# Nanobody mutants against a Collimonas transcriptional regulator

The target is a putative two component transcriptional regulator from Collimonas.

Target sequence: MKNILVVDDNPLNSNLARIILTRAGYTVHVFAGASEALRYLEKNTVDVVLTDVGMRDINGKEFCRLVKEGSHMVVPRMVAYTAFAMEEELLSIRAAGFDAVVIKPATRVQILAAVDPAS

Starting nanobody, numbered sequentially along the chain: EVQLVESGGGLVQPGGSLTLSCAASGFSFSLSIMAWYRQAPGKKRELVAGINPDGGTIYMDSVKGRFTISRDNAKNSVYLQMNSLRAEDTAVYYCAALSLINLINKYWGQGTLVTVSS

In silico complex, binder last:
């Protein structure tokens, strides 16, 4: 069973993602900020990270870099959870190391495909 | 094989209208951002309009109110309605796709020429 880390300071967004992913059979861990999420990742591994890009304490692009640098064995799939973005923002998200993007507001299909494109 | 095939370009007078179409295949169209770009002679290729899978749109400032991007996920097609055309809109127009589920995947069409003569 895959573990997913959800990081978003807006509880409406994180609750939506948690409900969708839990009902699909994932184990979901939710944090409101990047600092708490990084502390969790020091002692735990996850398969996928779904994170808001515009977080205030550590922005999601820096968070992505830190997660990928700190991973010892398997780097998790990094999924950005963001509002509509122009090409410049999407290029910046890719450059930060993200594998996929979910644009808010998102459907169940969009979230599930982004976290597991093979499914 | 990924294909993006543009059509609908041509010669039009200033103030006229054209509809560009792009038929897509070989990738997850409904999980991709679709866009139109254009490139005038001697200029860099620029984003004209983009459209999210759910229909959310963005436009460059100079085309707002004149151009409308739309998509039909059932037909794997994206459209650009161009109204009130100006000489400055003369360019080769390219359809593009950016996969949201694999961000390294960006695809381009061959282009269709739009000429606005004055």
């Amino acid at each position: 069973m895959k573990n997913i880390l959800v990081v978003d300071d807006n509880p409406l967004n994180s609750n939506l993602a948690r409900i969708i992913l839990t009902r699909a059979g994932y184990t979901v861990h939710v944090f409101a900020g990047a600092s708490e999420a990084l502390r969790y990742l020091e002692k735990n591994t996850v398969d996928v990270v779904l994170t808001d890009v515009g977080m205030r304490d550590i922005n999601g692009k820096e968070f992505c870099r830190l997660v990928k640098e700190g991973s010892h064995m398997v780097v998790p799939r990094m999924v950005a959870y963001t509002a509509f973005a122009m090409e410049e923002e999407l290029l910046s998200i890719r450059a930060a190391g993200f594998d996929a993007v979910v644009i808010k507001p998102a459907t169940r299909v969009q979230i599930l495909a982004a976290v597991d494109p093979a499914s | 094989e990924v294909q993006l095939v543009e059509s609908g370009g041509g010669l039009v007078q200033p103030g006229g209208s054209l509809t560009l179409s792009c038929a897509a295949s070989g990738f997850s169209f409904s999980l991709s951002i679709m866009a139109w770009y254009r490139q005038a002679p001697g200029k860099k290729r620029e984003l004209v309009a983009g459209i999210n899978p759910d229909g959310g749109t963005i436009y460059m400032d100079s085309v707002k109110g004149r151009f409308t991007i739309s998509r039909d996920n059932a037909k794997n097609s994206v459209y650009l309605q161009m109204n009130s055309l100006r000489a400055e809109d003369t360019a080769v127009y390219y359809c593009a796709a950016l996969s949201l589920i694999n961000l390294i995947n960006k695809y381009w069409g061959q282009g269709t020429l739009v000429t606005v003569s004055s």

All structures and outcomes here are computed predictions, and none was measured in an experiment.

## L31Y

Q: Binder Leu31, in CDR1, rests against target Gln110 and Ala113. How does tyrosine fare in its place?

A: The mutant underperforms the starting design in silico, so the start remains the current lead. Tyr31 cannot be placed reliably, but its ring may be too bulky for this spot.

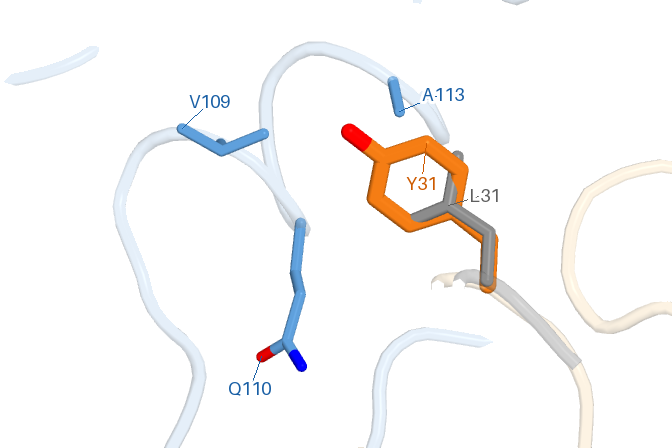
L31Y near target Val109, Gln110 and Ala113, with the old side chain gray, the new one orange and target residues blue. Dashes in these pictures mark polar contacts in a single prediction; the text follows the consensus of the predictions, so the two can differ.

## N52L/L98I

Q: In the binder, Asn52 of CDR2 contacts target Ile103, and Leu98 of CDR3 contacts target Leu90. What happens when they become leucine and isoleucine, respectively?

A: The modelled interaction gets much weaker, with no dependable binding geometry. Losing a polar amide or moving a side-chain branch could each be responsible.

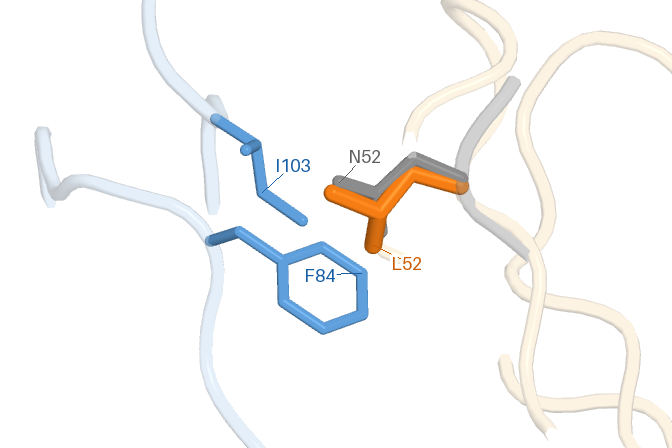
N52L, overlaid on the current lead's pose, with target Phe84 and Ile103.

## I101F

Q: Binder Ile101, in CDR3, lies against target Ala113 and Pro117, and its backbone hydrogen-bonds to target Arg77. What does phenylalanine do here?

A: It brings a large predicted loss. Its contacts are uncertain, though a rigid ring may not fit where the more compact isoleucine sits.

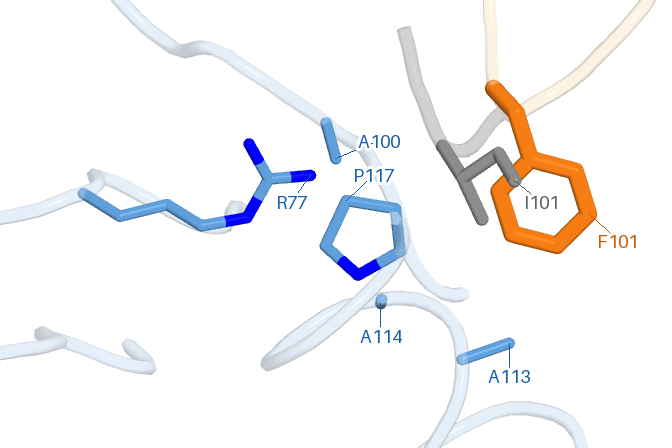
I101F with target Arg77, Ala100, Ala113, Ala114 and Pro117.

## I101M

Q: Methionine is hydrophobic, flexible and unbranched. How does it compare with binder Ile101 against target Ala113 and Pro117?

A: This mutant is a far poorer predicted binder, and its pose is unresolved. Hydrophobicity alone seems insufficient here.

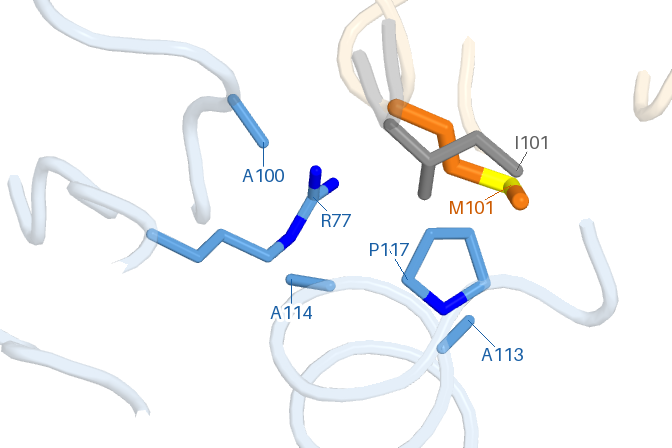
I101M beside target Arg77, Ala100, Ala113, Ala114 and Pro117.

## I101L

Q: What if binder Ile101, next to target Ala113 and Pro117, becomes its isomer leucine?

A: The mutation is predicted to weaken binding, though less severely than phenylalanine or methionine. No trustworthy pose emerges, but the comparison suggests that both size and branch position matter.

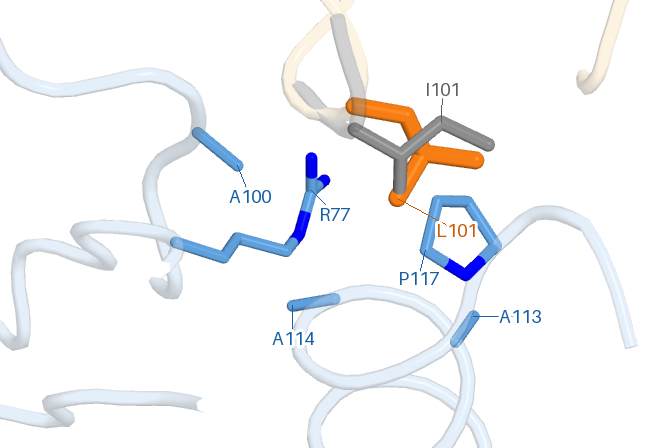
I101L with target Arg77, Ala100, Ala113, Ala114 and Pro117.

## I101G/L103V

Q: Binder Leu103, in CDR3, touches target Arg94 and Phe98 through Val101, and shares a backbone hydrogen bond with target Asp99. What follows when it shortens to valine while binder Ile101, beside target Ala113, becomes glycine?

A: The pair underperforms badly in silico and cannot be positioned with confidence. Both mutations remove nonpolar surface, and glycine may loosen the loop, but their effects cannot be separated.

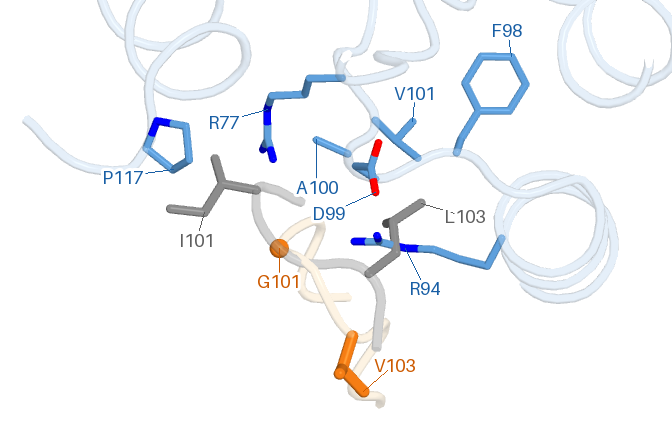
I101G/L103V with target Arg77, Arg94, Phe98, Asp99, Ala100, Val101 and Pro117.

## L100Y

Q: Binder Leu100, in CDR3, pairs its backbone with target Val101 and nestles against target Val101 and Ile103. What is the effect of tyrosine?

A: Predicted binding weakens sharply. The new arrangement is unclear; a larger ring with a polar tip might crowd this nonpolar patch and disturb the backbone pairing.

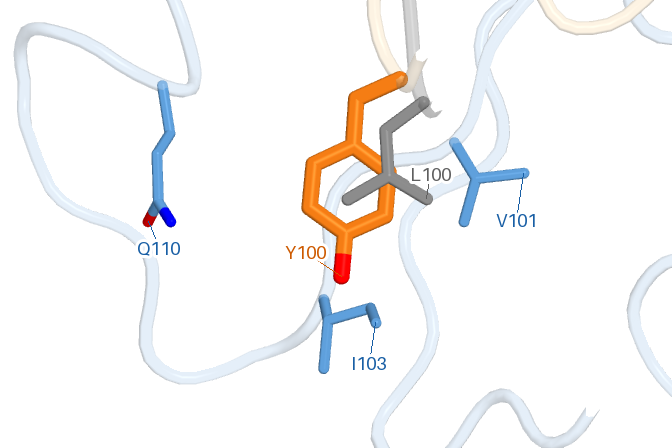
L100Y with target Val101, Ile103 and Gln110.

## L100I/I101P

Q: Binder Leu100 and Ile101 make backbone hydrogen bonds to target Val101 and Arg77, respectively. How do isoleucine at 100 and proline at 101 fare together?

A: The result is a large predicted loss, without a reliable pose. Both residues restrict the backbone, so either could distort this stretch of CDR3.

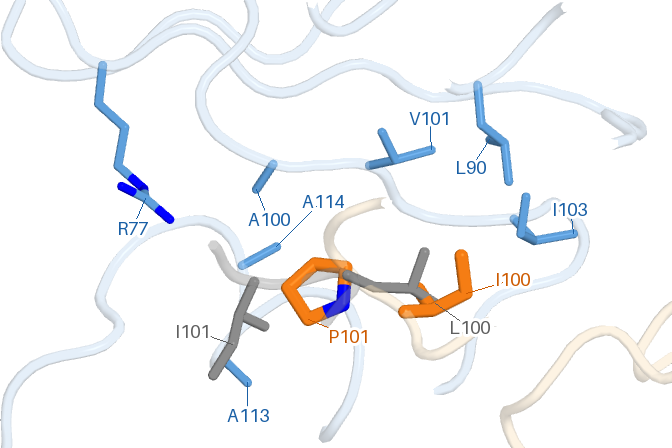
L100I/I101P with target Arg77, Leu90, Ala100, Val101, Ile103, Ala113 and Ala114.

## L31W

Q: What happens when tryptophan replaces binder Leu31 against target Gln110 and Ala113?

A: The modelled interaction gets far weaker, and the ring's placement is uncertain. Tryptophan costs more than the smaller tyrosine, which is consistent with limited room.

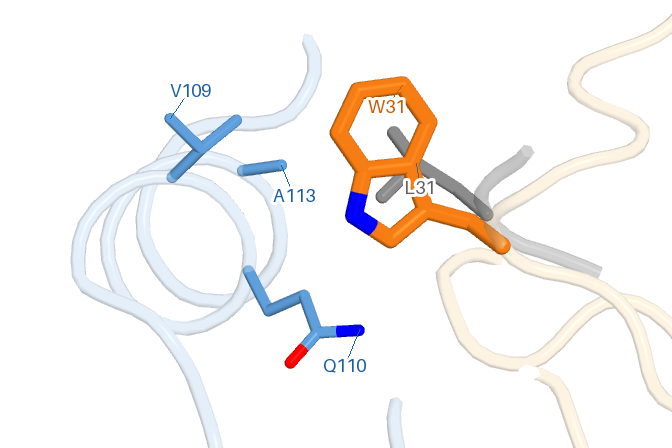
L31W with target Val109, Gln110 and Ala113.

## D54N

Q: Binder Asp54, in CDR2, only grazes target Pro105. What does swapping its carboxylate for asparagine's amide do?

A: The mutant greatly outperforms the start in silico and becomes the current lead. Asn54 hydrogen-bonds to target Gln110 and to the backbone of target Ile103 and Pro105. The likely reason is that an amide can donate hydrogen bonds to carbonyl oxygens, which a charged aspartate cannot.

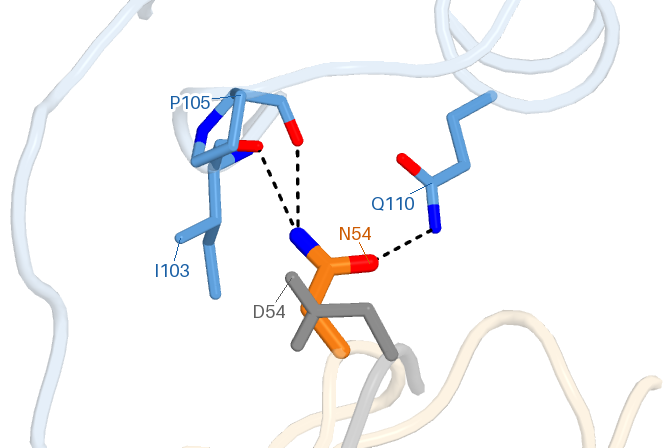
D54N with target Ile103, Pro105 and Gln110.

## P53M/L103V

Q: Binder Pro53, in CDR2, brushes target Ile103 and Gln110, while binder Leu103 lies along target Arg94 and Phe98 through Val101. With Asn54 retained, how do methionine at 53 and valine at 103 perform?

A: They make a much poorer predicted binder, whose contacts cannot be assigned. Proline may help shape CDR2 and valine may reach less far, but neither can be singled out.

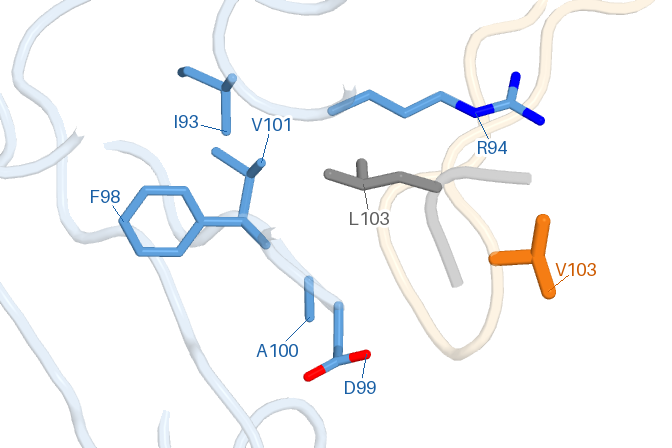
L103V with target Ile93, Arg94, Phe98, Asp99, Ala100 and Val101.

## I101N

Q: In the current lead, binder Ile101 touches target Ala113 and keeps its backbone bond to target Arg77. What if it becomes asparagine?

A: A large predicted loss follows. The pose is unsettled, but a polar amide probably suits this nonpolar contact poorly.

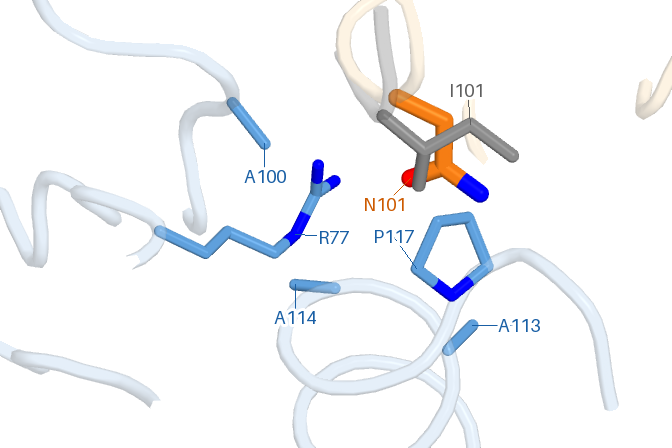
I101N with target Arg77, Ala100, Ala113, Ala114 and Pro117.

## N102R/I104S

Q: In the binder's CDR3, Asn102 skims target Asp99 and Ile104 leans on target Arg94. What comes of arginine at 102 with serine at 104?

A: The pair is predicted to strengthen binding and joins D54N in the current lead. Arg102 only brushes target Pro117, and Ser104 hardly reaches target Arg94. Binder Ile33 gains packing with target Ile103, and binder Leu98 with target Glu87. Meanwhile, binder Tyr37 loses its packing with Glu87, and binder Leu103 its backbone bond to target Asp99. These mixed shifts do not clearly explain the gain or assign it to either mutation.

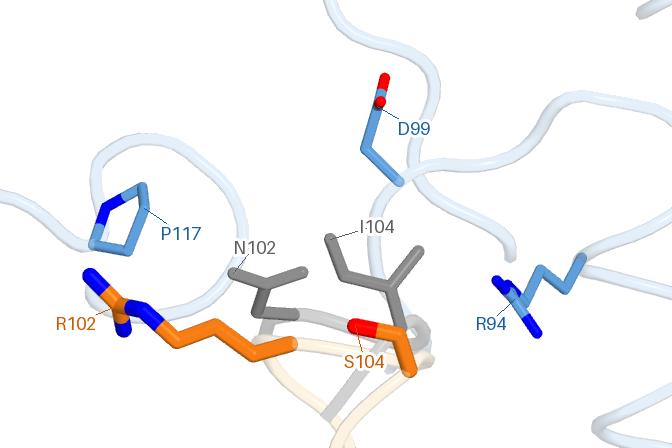
N102R/I104S with target Arg94, Asp99 and Pro117.

## L103V

Q: Binder Leu103 still covers target Arg94 and Phe98 through Val101. What does valine do on its own?

A: It underperforms the current lead in silico. Val103 reaches target Leu90 and restores the backbone bond to target Asp99, but gives up target Phe98 and Val101. Among other shifts, binder Ile33 loses its packing with target Ala85, Leu90 and Ile103. Leucine's longer reach seems worth more than the recovered hydrogen bond.

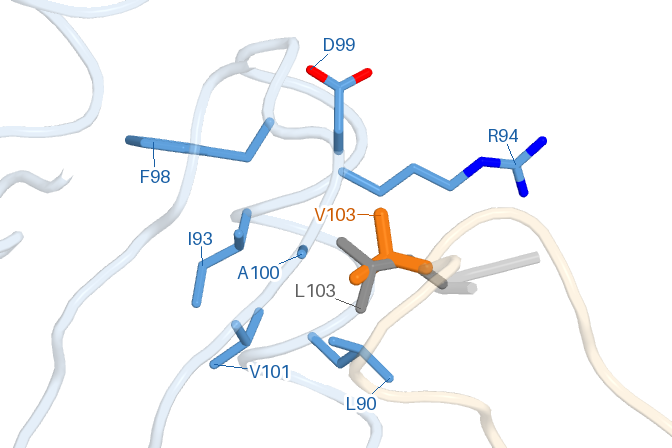
L103V with target Leu90, Ile93, Arg94, Phe98, Asp99, Ala100 and Val101.

## N54D/I101V

Q: Binder Asn54 now hydrogen-bonds to the backbone of target Pro105, and binder Ile101 contacts target Ala113 and Ala114. What happens with aspartate at 54 and valine at 101?

A: The modelled interaction gets much weaker. Asp54 loses the hydrogen bond and merely grazes target Pro105 and Gln110. Binder Val101 keeps target Ala113 and gains a backbone bond to target Arg77, but loses Ala114. The earlier D54N result suggests that the reversal contributes, while valine's own effect remains unknown.

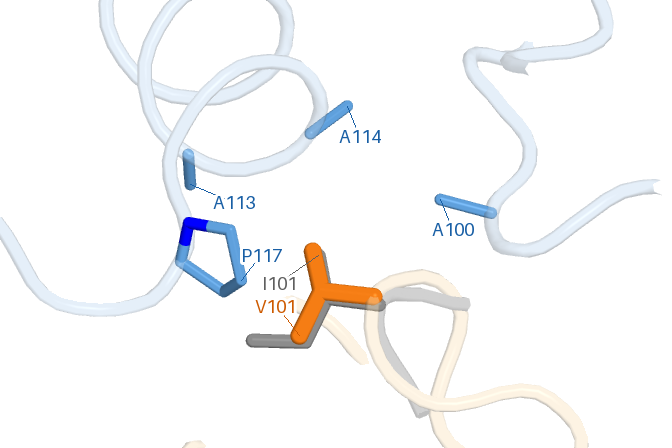
I101V with target Ala100, Ala113, Ala114 and Pro117.

## P53F

Q: Binder Pro53 makes only light contact with target Ile103 and Gln110. How does phenylalanine compare?

A: The mutant is a far poorer predicted binder, with no well-defined pose. As with the methionine-containing pair, losing proline may disturb the turn that positions neighbouring Asn54.

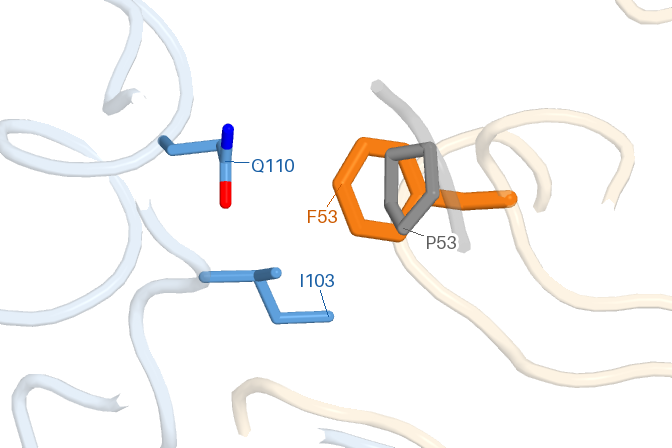
P53F with target Ile103 and Gln110.

## G56I

Q: Binder Gly56, in CDR2, sits at the fringe of target Phe84 and Met86. What does adding an isoleucine side chain do?

A: It gives a predicted loss. Ile56 scarcely touches target Met86. CDR3 gains contacts with target Asp99 and Pro117, but binder Leu31 and Ile33 lose some packing. The loop may need glycine's flexibility.

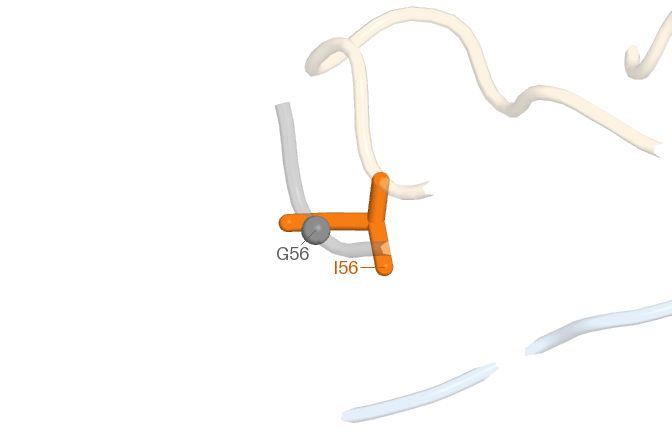
G56I, with no target residue close enough to be drawn.

## I58R

Q: Binder Ile58, in CDR2, rests on target Phe84 and Met86. What happens when it becomes arginine?

A: The modelled interaction gets stronger, and this mutant becomes the current lead. Arg58 keeps both contacts and adds a salt bridge to target Glu89. New hydrogen bonds also link binder Ser30's backbone to target Gln110, and binder Asn52 to target Ala85's backbone. Arginine's hydrocarbon stem probably preserves the packing while its charged tip reaches the acid.

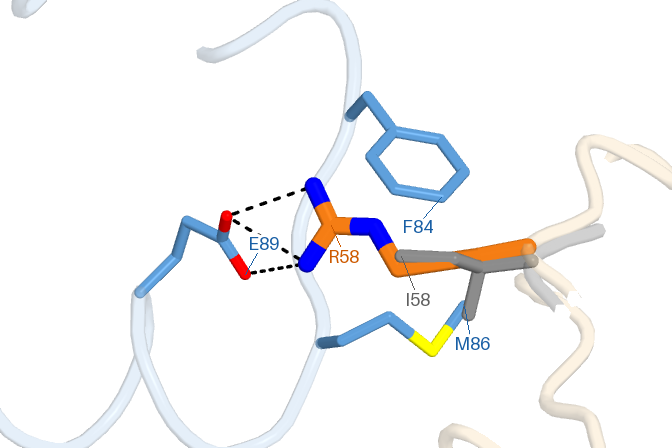
I58R with target Phe84, Met86 and Glu89.

## I101P

Q: With Arg58 in place, binder Ile101 touches target Ala113. What is the effect of proline alone?

A: It is predicted to weaken binding greatly. Pro101 contacts target Ala113 and Ala114 and makes a backbone hydrogen bond with target Val101. However, binder Leu100 loses both its backbone bond and its packing with that valine, and binder Leu31 loses target Ala113. Proline's rigid ring may pull the loop out of register.

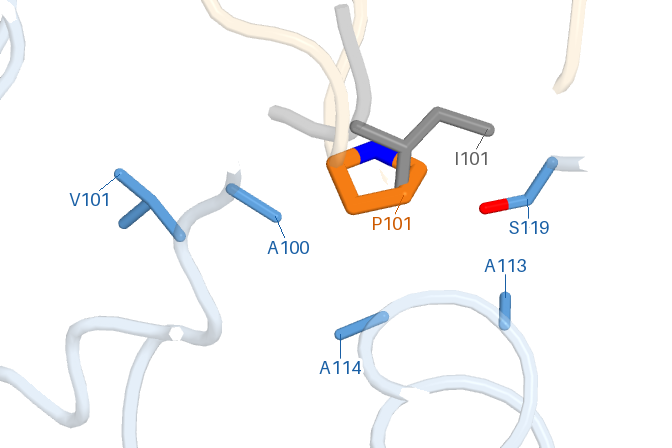
I101P with target Ala100, Val101, Ala113, Ala114 and Ser119.

## D54N/I58R/N102R/I104S

The best design overall carries these four mutations and far outperforms the start in silico, with a confidently modelled interface.

Final sequence: EVQLVESGGGLVQPGGSLTLSCAASGFSFSLSIMAWYRQAPGKKRELVAGINPNGGTRYMDSVKGRFTISRDNAKNSVYLQMNSLRAEDTAVYYCAALSLIRLSNKYWGQGTLVTVSS

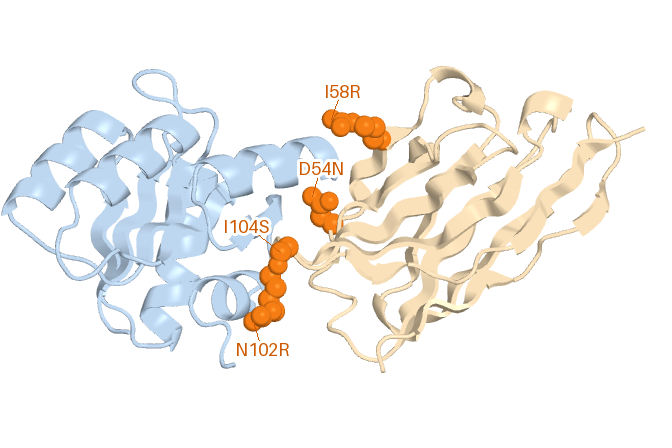
The whole final complex, with the target pale blue, the binder pale orange and side chains that differ from the start as orange spheres.

## What this target wants from a binder

The predictions favor an aliphatic core in CDR3. Binder Leu100 covers target Leu90, Val101 and Ile103 and pairs with the backbone of Val101. Binder Ile101 meets target Ala113, and binder Leu103 spans target Arg94 and Asp99 through Val101. Binder Leu31, Ile33 and Leu98 extend this packing.

Around that core, they favor polar groups with matching partners: a neutral hydrogen-bond donor at binder position 54 for the target backbone near Lys104, and arginine at 58 for target Phe84, Met86 and Glu89. Binder Asn52 bonds to the target backbone, while binder Tyr37 and Lys106, neither of them varied, engage target Glu87. Binder Arg102 and Ser104 are favored as a pair, for unclear reasons.

In the binder, the predictions argue against aromatic rings at 31, 53, 100 and 101, aspartate at 54, isoleucine at 56 and valine at 103. Position 101 appears especially selective, since every mutant that replaces its isoleucine is a poorer predicted binder.